# Mutating a minibinder against a NifU C-terminal domain protein

The starting design is an 84-residue minibinder that rests two helices and nearby loops against a helical face of its target, NIF system FeS cluster assembly NifU C-terminal domain-containing protein.

Target sequence: MQDKVKDVLDKVRPYLVRDGGNVELVGIEGGTVKVKLVGACAGCPHSQMTLKNGIEKILKQEIPEVTEVVAV

Starting design: SDLFDAIERILRRRGARISPEVFFDLHGLGVRRLQRRGYSDEEIEEFLEEAIAELVRARRAGREVDVERLVRRAARRFIRRHRQ

Folding the sequences together gives this model.
């Protein structure tokens, strides 16, 4: 599962980098994927929640075992 | 509000798959642009309905779609129509 999650995050990363941000995989526990949003997207709670939700929907579509994504 | 939920809901209703380019271009180039201009969530959802319908229609017609250009054009058109 970790390799699949990394592949999906790599596809998302260019769009975050365009806006001055990035995403890091922190860990995976069961169906929970923990990510850290860094850079420009890290400083606004609303933007963090919105970006986390977008990443979550993509991960769930590509990796059925993913049940949630949390931002740390 | 949860605008990625709205993007997903509208895409799924129209039979479109979720992809990074569609999701983040609609959000970054459409939703965020309209939010900075002070549009309400309801107005932005109207924009999303129009932009996604255009995207789906073009893809079903077999056209190669430059999503960034489509979203920017749809946002510009929406702003022009909703300026008083």
């Amino acid at each position: 599962m970790q390799d699949k999650v990394k592949d999906v995050l790599d596809k998302v990363r260019p769009y975050l980098v365009r806006d001055g941000g990035n995403v890091e995989l922190v860990g995976i526990e069961g169906g929970t994927v923990k990510v850290k949003l860094v850079g420009a997207c890290a400083g606004c709670p609303h933007s963090q929640m919105t970006l986390k939700n977008g990443i979550e929907k993509i991960l769930k579509q590509e990796i059925p075992e993913v049940t949630e994504v949390v931002a740390v | 509000s949860d605008l990625f939920d709205a993007i997903e809901r509208i895409l799924r209703r129209r039979g479109a798959r979720i992809s990074p380019e569609v999701f983040f271009d609609l959000h970054g180039l459409g939703v965020r642009r309209l939010q900075r201009r002070g549009y309400s969530d309801e107005e932005i959802e109207e924009f999303l309905e129009e932009a996604i319908a255009e995207l789906v229609r073009a893809r079903r017609a077999g056209r190669e779609v430059d999503v960034e250009r489509l979203v920017r054009r749809a946002a510009r058109r929406f702003i022009r129509r909703h300026r008083q």

On binder helix 1, Phe4 lies against target Thr50, Gly54 and Lys57, while Asp5 and Glu8 form salt bridges with that lysine. On helix 2, Pro20, Phe23 and Phe24 cover a largely nonpolar patch around target Val12, Tyr15 and Ile58. All structures and outcomes here come from computer modelling, with nothing measured in an experiment.

1. Binder Phe24 sits against target Val12, Tyr15, Leu51 and Ile58. What does F24I do? Prediction: Computed binding goes down, and the starting design stays. The candidate has no reliable pose, perhaps because isoleucine cannot cover the patch as the ring does.

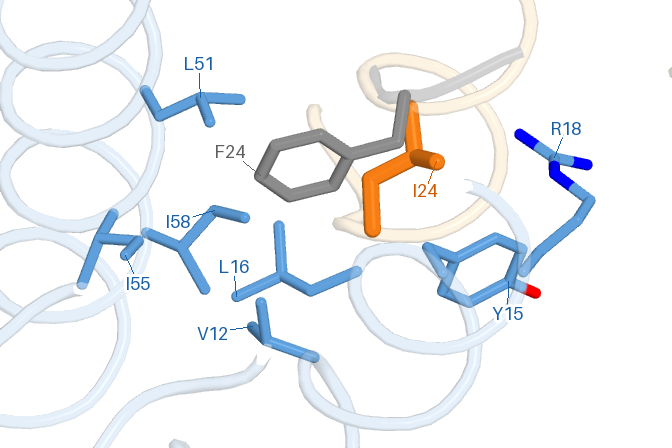
F24I overlaid on the earlier pose, with the old side chain gray, the new one orange and target residues, including Val12 and Tyr15, blue. The close-ups each come from a single predicted structure, whose polar contacts are dashed; only those that persist from model to model count as bonds in the text.

2. In the binder's loop, Arg17 pairs with target Glu62, and Ile18 meets target Gln61 through packing and a backbone hydrogen bond. How does R17E+I18M fare? Prediction: It outperforms the start in silico and becomes the best design so far. Glu17 has no lasting partner, but Met18 keeps the Gln61 contacts and also reaches target Lys57. Methionine's flexible reach may outweigh the lost salt bridge, though this candidate does not separate the mutations.

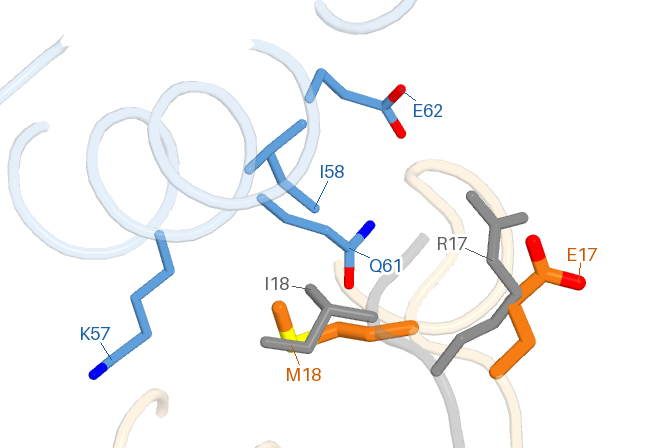
R17E+I18M beside target Lys57, Gln61 and Glu62.

3. Binder Ser1 grazes target His46, and Phe4 covers target Thr50, Gly54 and Lys57. What follows from S1Q+F4L? Prediction: The candidate underperforms in silico and is dropped. Gln1 makes no stable contact, Leu4 leans on target Asn53 instead, and binder Asp2 loses its hydrogen bond to that residue. Leucine may fit this stretch of helix less well than a flat ring.

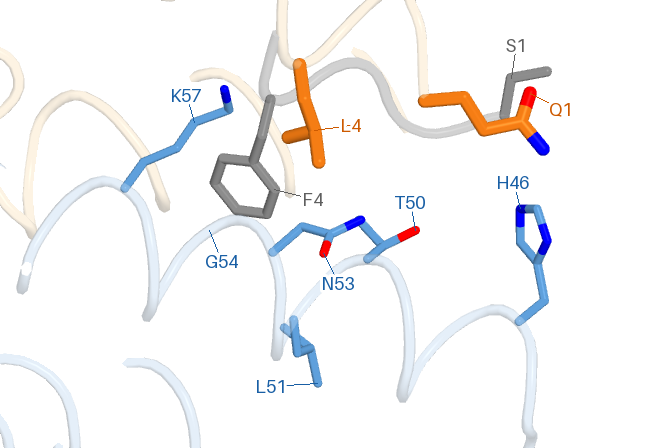
S1Q+F4L near target His46, Thr50, Asn53 and Lys57.

4. Binder Leu29, on helix 2, rests on target Arg18, while Phe4 still covers target Thr50, Gly54 and Lys57. What about F4L+L29D? Prediction: Computed binding falls, so neither mutation is kept. Leu4 only brushes the target, and Asp29 forms no steady pair with the arginine despite its opposite charge. Both F4L candidates lose ground, which suggests that the ring matters, although neither tests it alone.

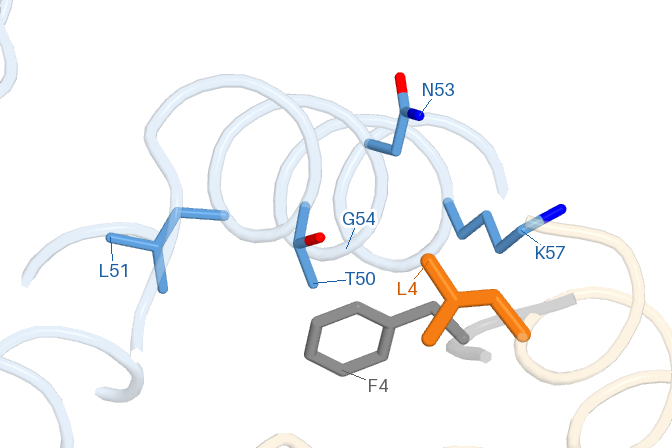
F4L with target Thr50, Asn53, Gly54 and Lys57.

5. Binder Asp2, just before helix 1, hydrogen-bonds to target Asn53, and Phe24 contacts target Val12, Tyr15, Gly54 and Ile55. How does D2Q+F24E compare? Prediction: It underperforms the best design so far by a wide margin in silico. No dependable pose emerges. Placing a charge in a nonpolar patch is a likely cost, and D2Q may contribute.

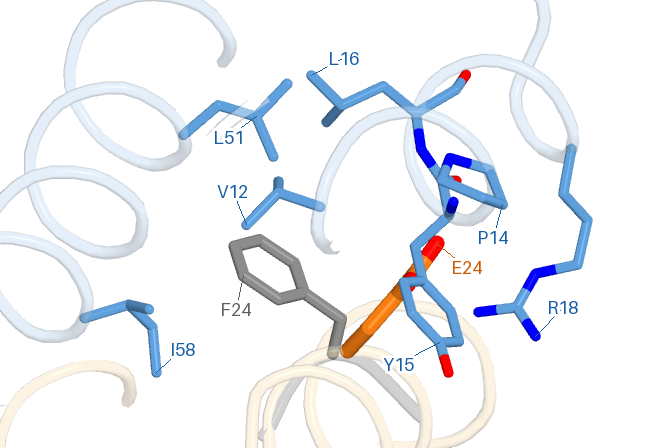
F24E overlaid on the earlier pose, near target Val12, Tyr15 and Leu51.

6. Binder Phe24 occupies that same patch, with Leu29 against target Arg18. What is the effect of F24M+L29F? Prediction: Computed binding goes down, and the pair is set aside. The binder's placement is uncertain, so contacts cannot explain the loss. Methionine may be too flexible to replace the ring, or Phe29 may fit poorly.

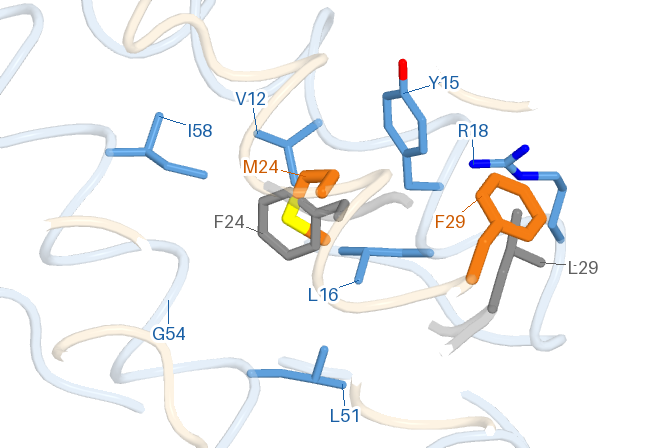
F24M+L29F beside target Val12, Tyr15 and Arg18.

7. Binder Phe23 lies over target Gly54, Lys57 and Ile58. What happens with F23H? Prediction: A steep drop in computed binding rules it out. The candidate lacks a convincing pose, possibly because histidine's polar ring finds no hydrogen-bond partners in this position.

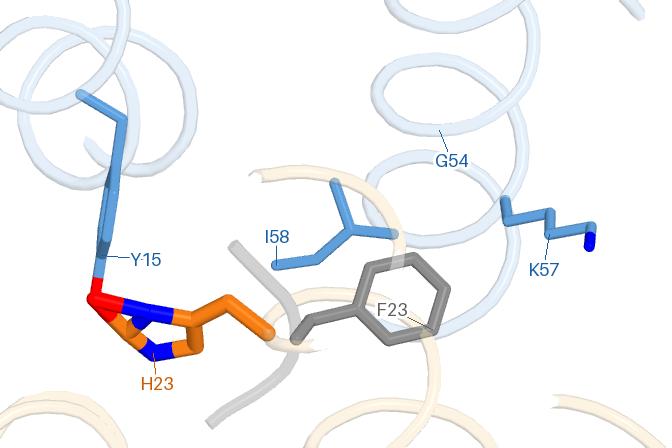
F23H with target Gly54, Lys57 and Ile58.

8. Binder Asp25, on helix 2, forms a salt bridge with target Arg18. How does D25N fare? Prediction: Computed binding goes up, and the mutation is carried forward. Asn25 hydrogen-bonds to the arginine and rests against target Tyr15, while binder Pro20 and Phe24 gain nonpolar contacts. A neutral amide probably sits more easily than a charge at the edge of this patch.

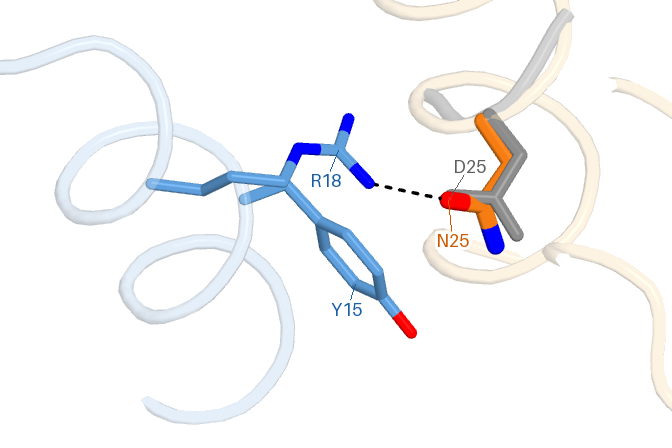
D25N beside target Tyr15 and Arg18.

9. Binder Glu8 pairs with target Lys57, and Phe24 fills the nonpolar patch while its backbone hydrogen-bonds to target Arg18. What does E8M+F24N do? Prediction: The candidate badly underperforms in silico and is discarded. Its pose is unresolved. Removing both a salt bridge and a large nonpolar side chain plausibly explains the loss, with each one's share unknown.

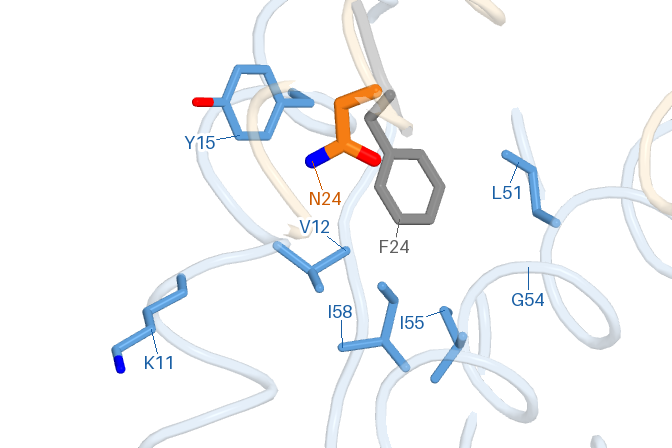
F24N overlaid on the earlier pose, among target Val12, Tyr15, Leu51 and Ile55.

10. Binder Phe24 touches target Val12, Tyr15, Leu51, Gly54 and Ile55. What comes of F24W? Prediction: Computed binding declines, so phenylalanine stays. Trp24 keeps those neighbours and adds target Leu16, but binder Pro20 loses target Val12 and Ile58. The larger ring may lift the nearby part of helix 2 away.

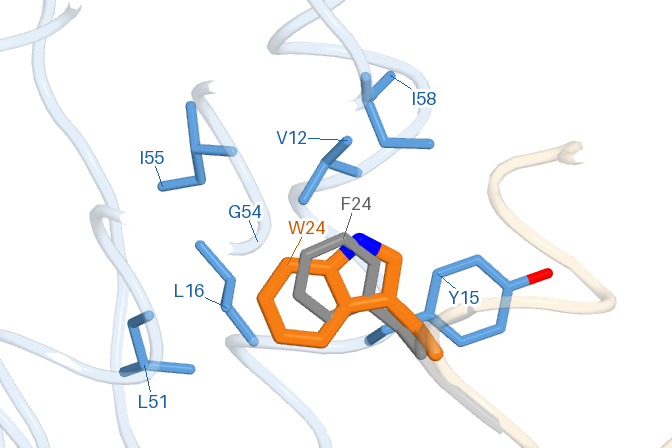
F24W among target Val12, Tyr15, Leu16 and Ile55.

11. Binder Phe4 now rests on target Thr50 and Gly54, and Asp5 pairs with target Lys57. How does F4E+D5K compare? Prediction: In silico, it underperforms the best design so far. Glu4 lies against target Asn53 and Lys57, while Lys5 has no lasting contact. Losing both the ring's packing and the salt bridge probably costs more than the glutamate returns.

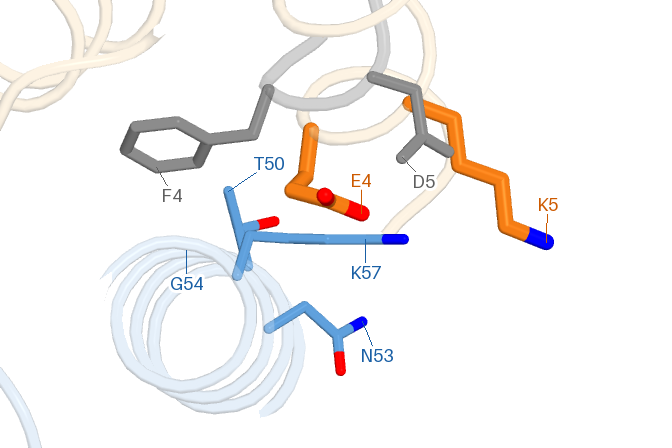
F4E+D5K near target Thr50, Asn53 and Lys57.

12. Binder Phe23 now contacts target Lys57 and Ile58. What about F23R? Prediction: Computed binding goes down sharply, and the mutation is rejected. No trustworthy pose is found. A long, positive side chain may be unwelcome beside a lysine and a nonpolar isoleucine.

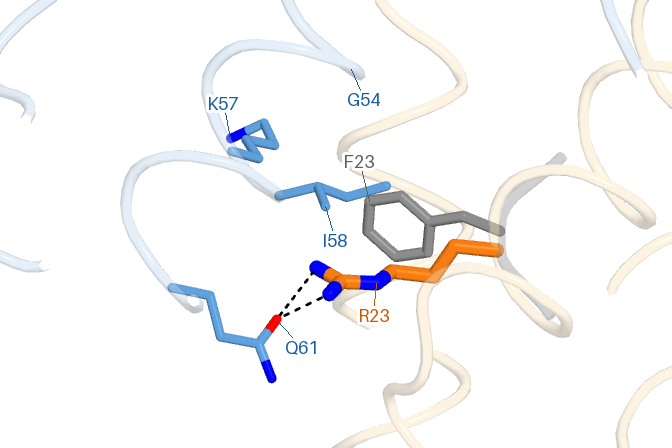
F23R with target Lys57, Ile58 and Gln61.

13. Binder Met18 meets target Gln61 through packing and a backbone hydrogen bond. What does M18Q do? Prediction: The candidate underperforms in silico, so methionine remains. Gln18 only skims target Ile58 and Gln61, and binder Arg72 comes close to the like-charged target Arg18. A nonpolar side chain seems to seat this loop better.

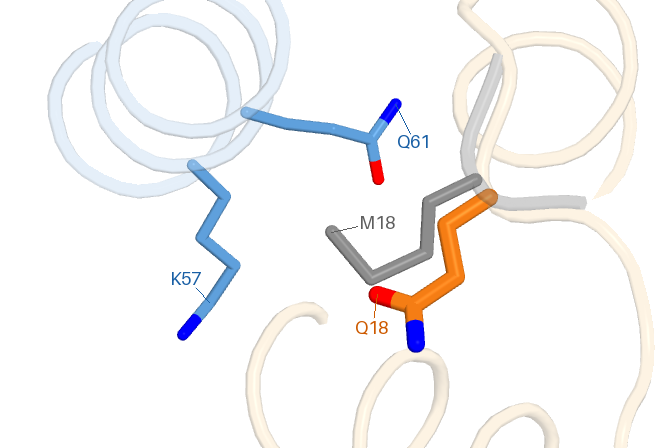
M18Q beside target Lys57 and Gln61.

14. Binder Glu17 has no stable contact with the target. What follows from E17R, which restores the starting residue? Prediction: Computed binding rises, making this the best design so far. Arg17 merely grazes target Gln61, and contacts elsewhere are both gained and lost, so they offer no clear explanation. Removing a negative charge near target Glu62 may help. The result also suggests that I18M drove the gain in candidate 2.

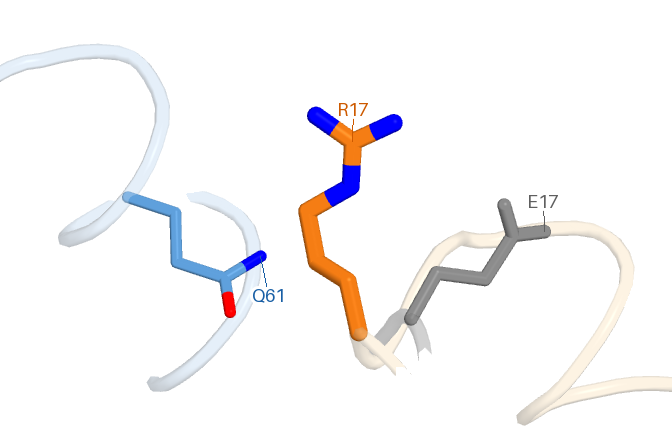
E17R near target Gln61, with the earlier binder overlaid on the new pose.

15. Binder Leu3, on helix 1, brushes target Thr50, and Phe23 now lies on target Thr50 and Gly54. How does L3M+F23S fare? Prediction: It outperforms the best design so far in silico, and both mutations are kept. Met3 has no steady contact and Ser23 only just reaches target Ile58, but binder Asp5 and Glu8 regain contacts with target Lys57. Serine may be small enough to let the helices settle without burying a bulky polar group, as histidine or arginine might. Neither mutation can be credited alone.

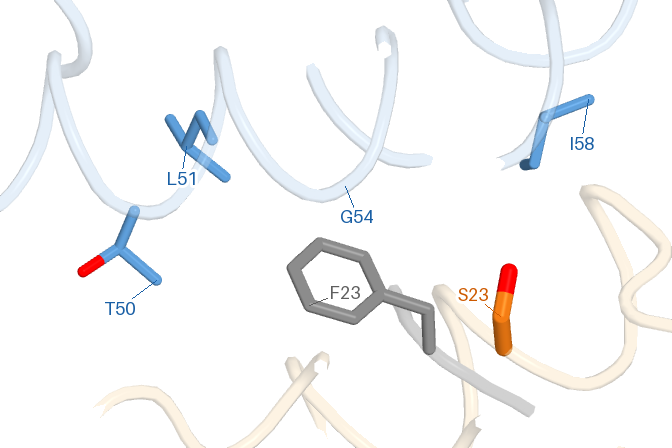
F23S with target Thr50, Gly54 and Ile58.

16. On binder helix 2, Phe24 contacts target Val12, Tyr15, Leu16, Gly54 and Ile58, and His27 rests on target Thr50. What is the effect of F24L+H27L? Prediction: Computed binding falls steeply, and the pair is dropped. Leu27 still meets target Thr50, but Leu24 misses target Leu16 and Gly54. Poorer coverage of the patch is a likely cause, though H27L may share responsibility.

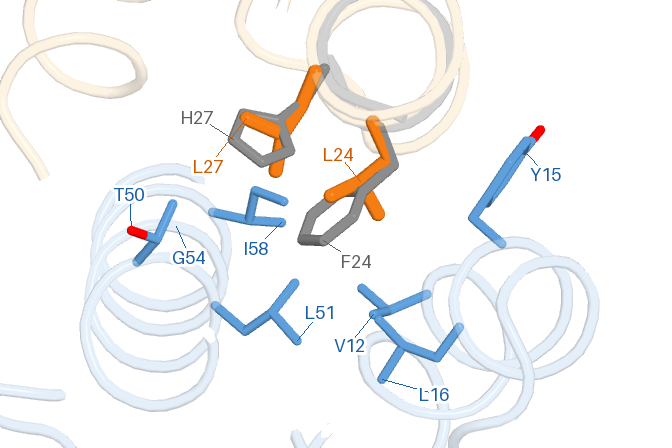
F24L+H27L near target Val12, Tyr15, Thr50 and Ile58.

The best design overall is candidate 15, which carries L3M+I18M+F23S+D25N. It far outperforms the starting design in silico, and its interface is predicted with confidence.

Final design: SDMFDAIERILRRRGARMSPEVSFNLHGLGVRRLQRRGYSDEEIEEFLEEAIAELVRARRAGREVDVERLVRRAARRFIRRHRQ

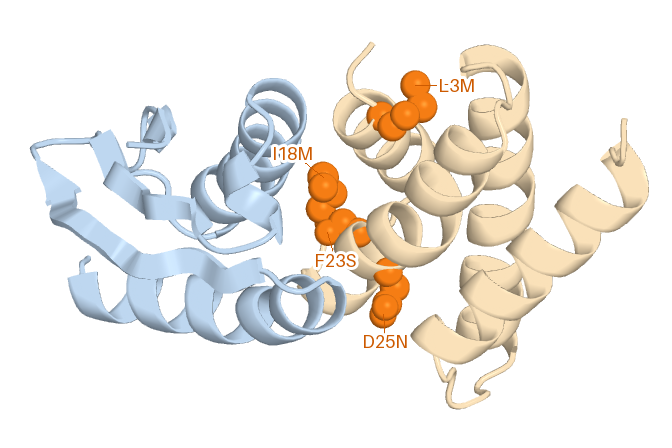
The final complex, with the target pale blue, the binder pale orange and the side chains that differ from the start as orange spheres.

Against this target, the predictions favor phenylalanine at binder position 24, set among target Val12, Tyr15, Leu16, Gly54 and Ile58, with binder Pro20 packed alongside. Every candidate that replaces it does worse, although only isoleucine and tryptophan are tested alone. At the rim of this patch, neutral Asn25 is preferred to aspartate against target Tyr15 and Arg18.

On helix 1, the predictions favor keeping the Phe4 ring, with acidic Asp5 and Glu8 facing target Lys57, though this evidence comes from paired mutations. In the loop, they favor nonpolar Met18 against target Lys57 and Ile58, and positive Arg17, which pairs with target Glu62 in the final model. Binder position 23 accepts phenylalanine or, alongside Met3, a small serine. The changes to avoid are histidine or arginine at 23, glutamine at 18, glutamate at 17, and smaller, larger or polar substitutes for Phe24.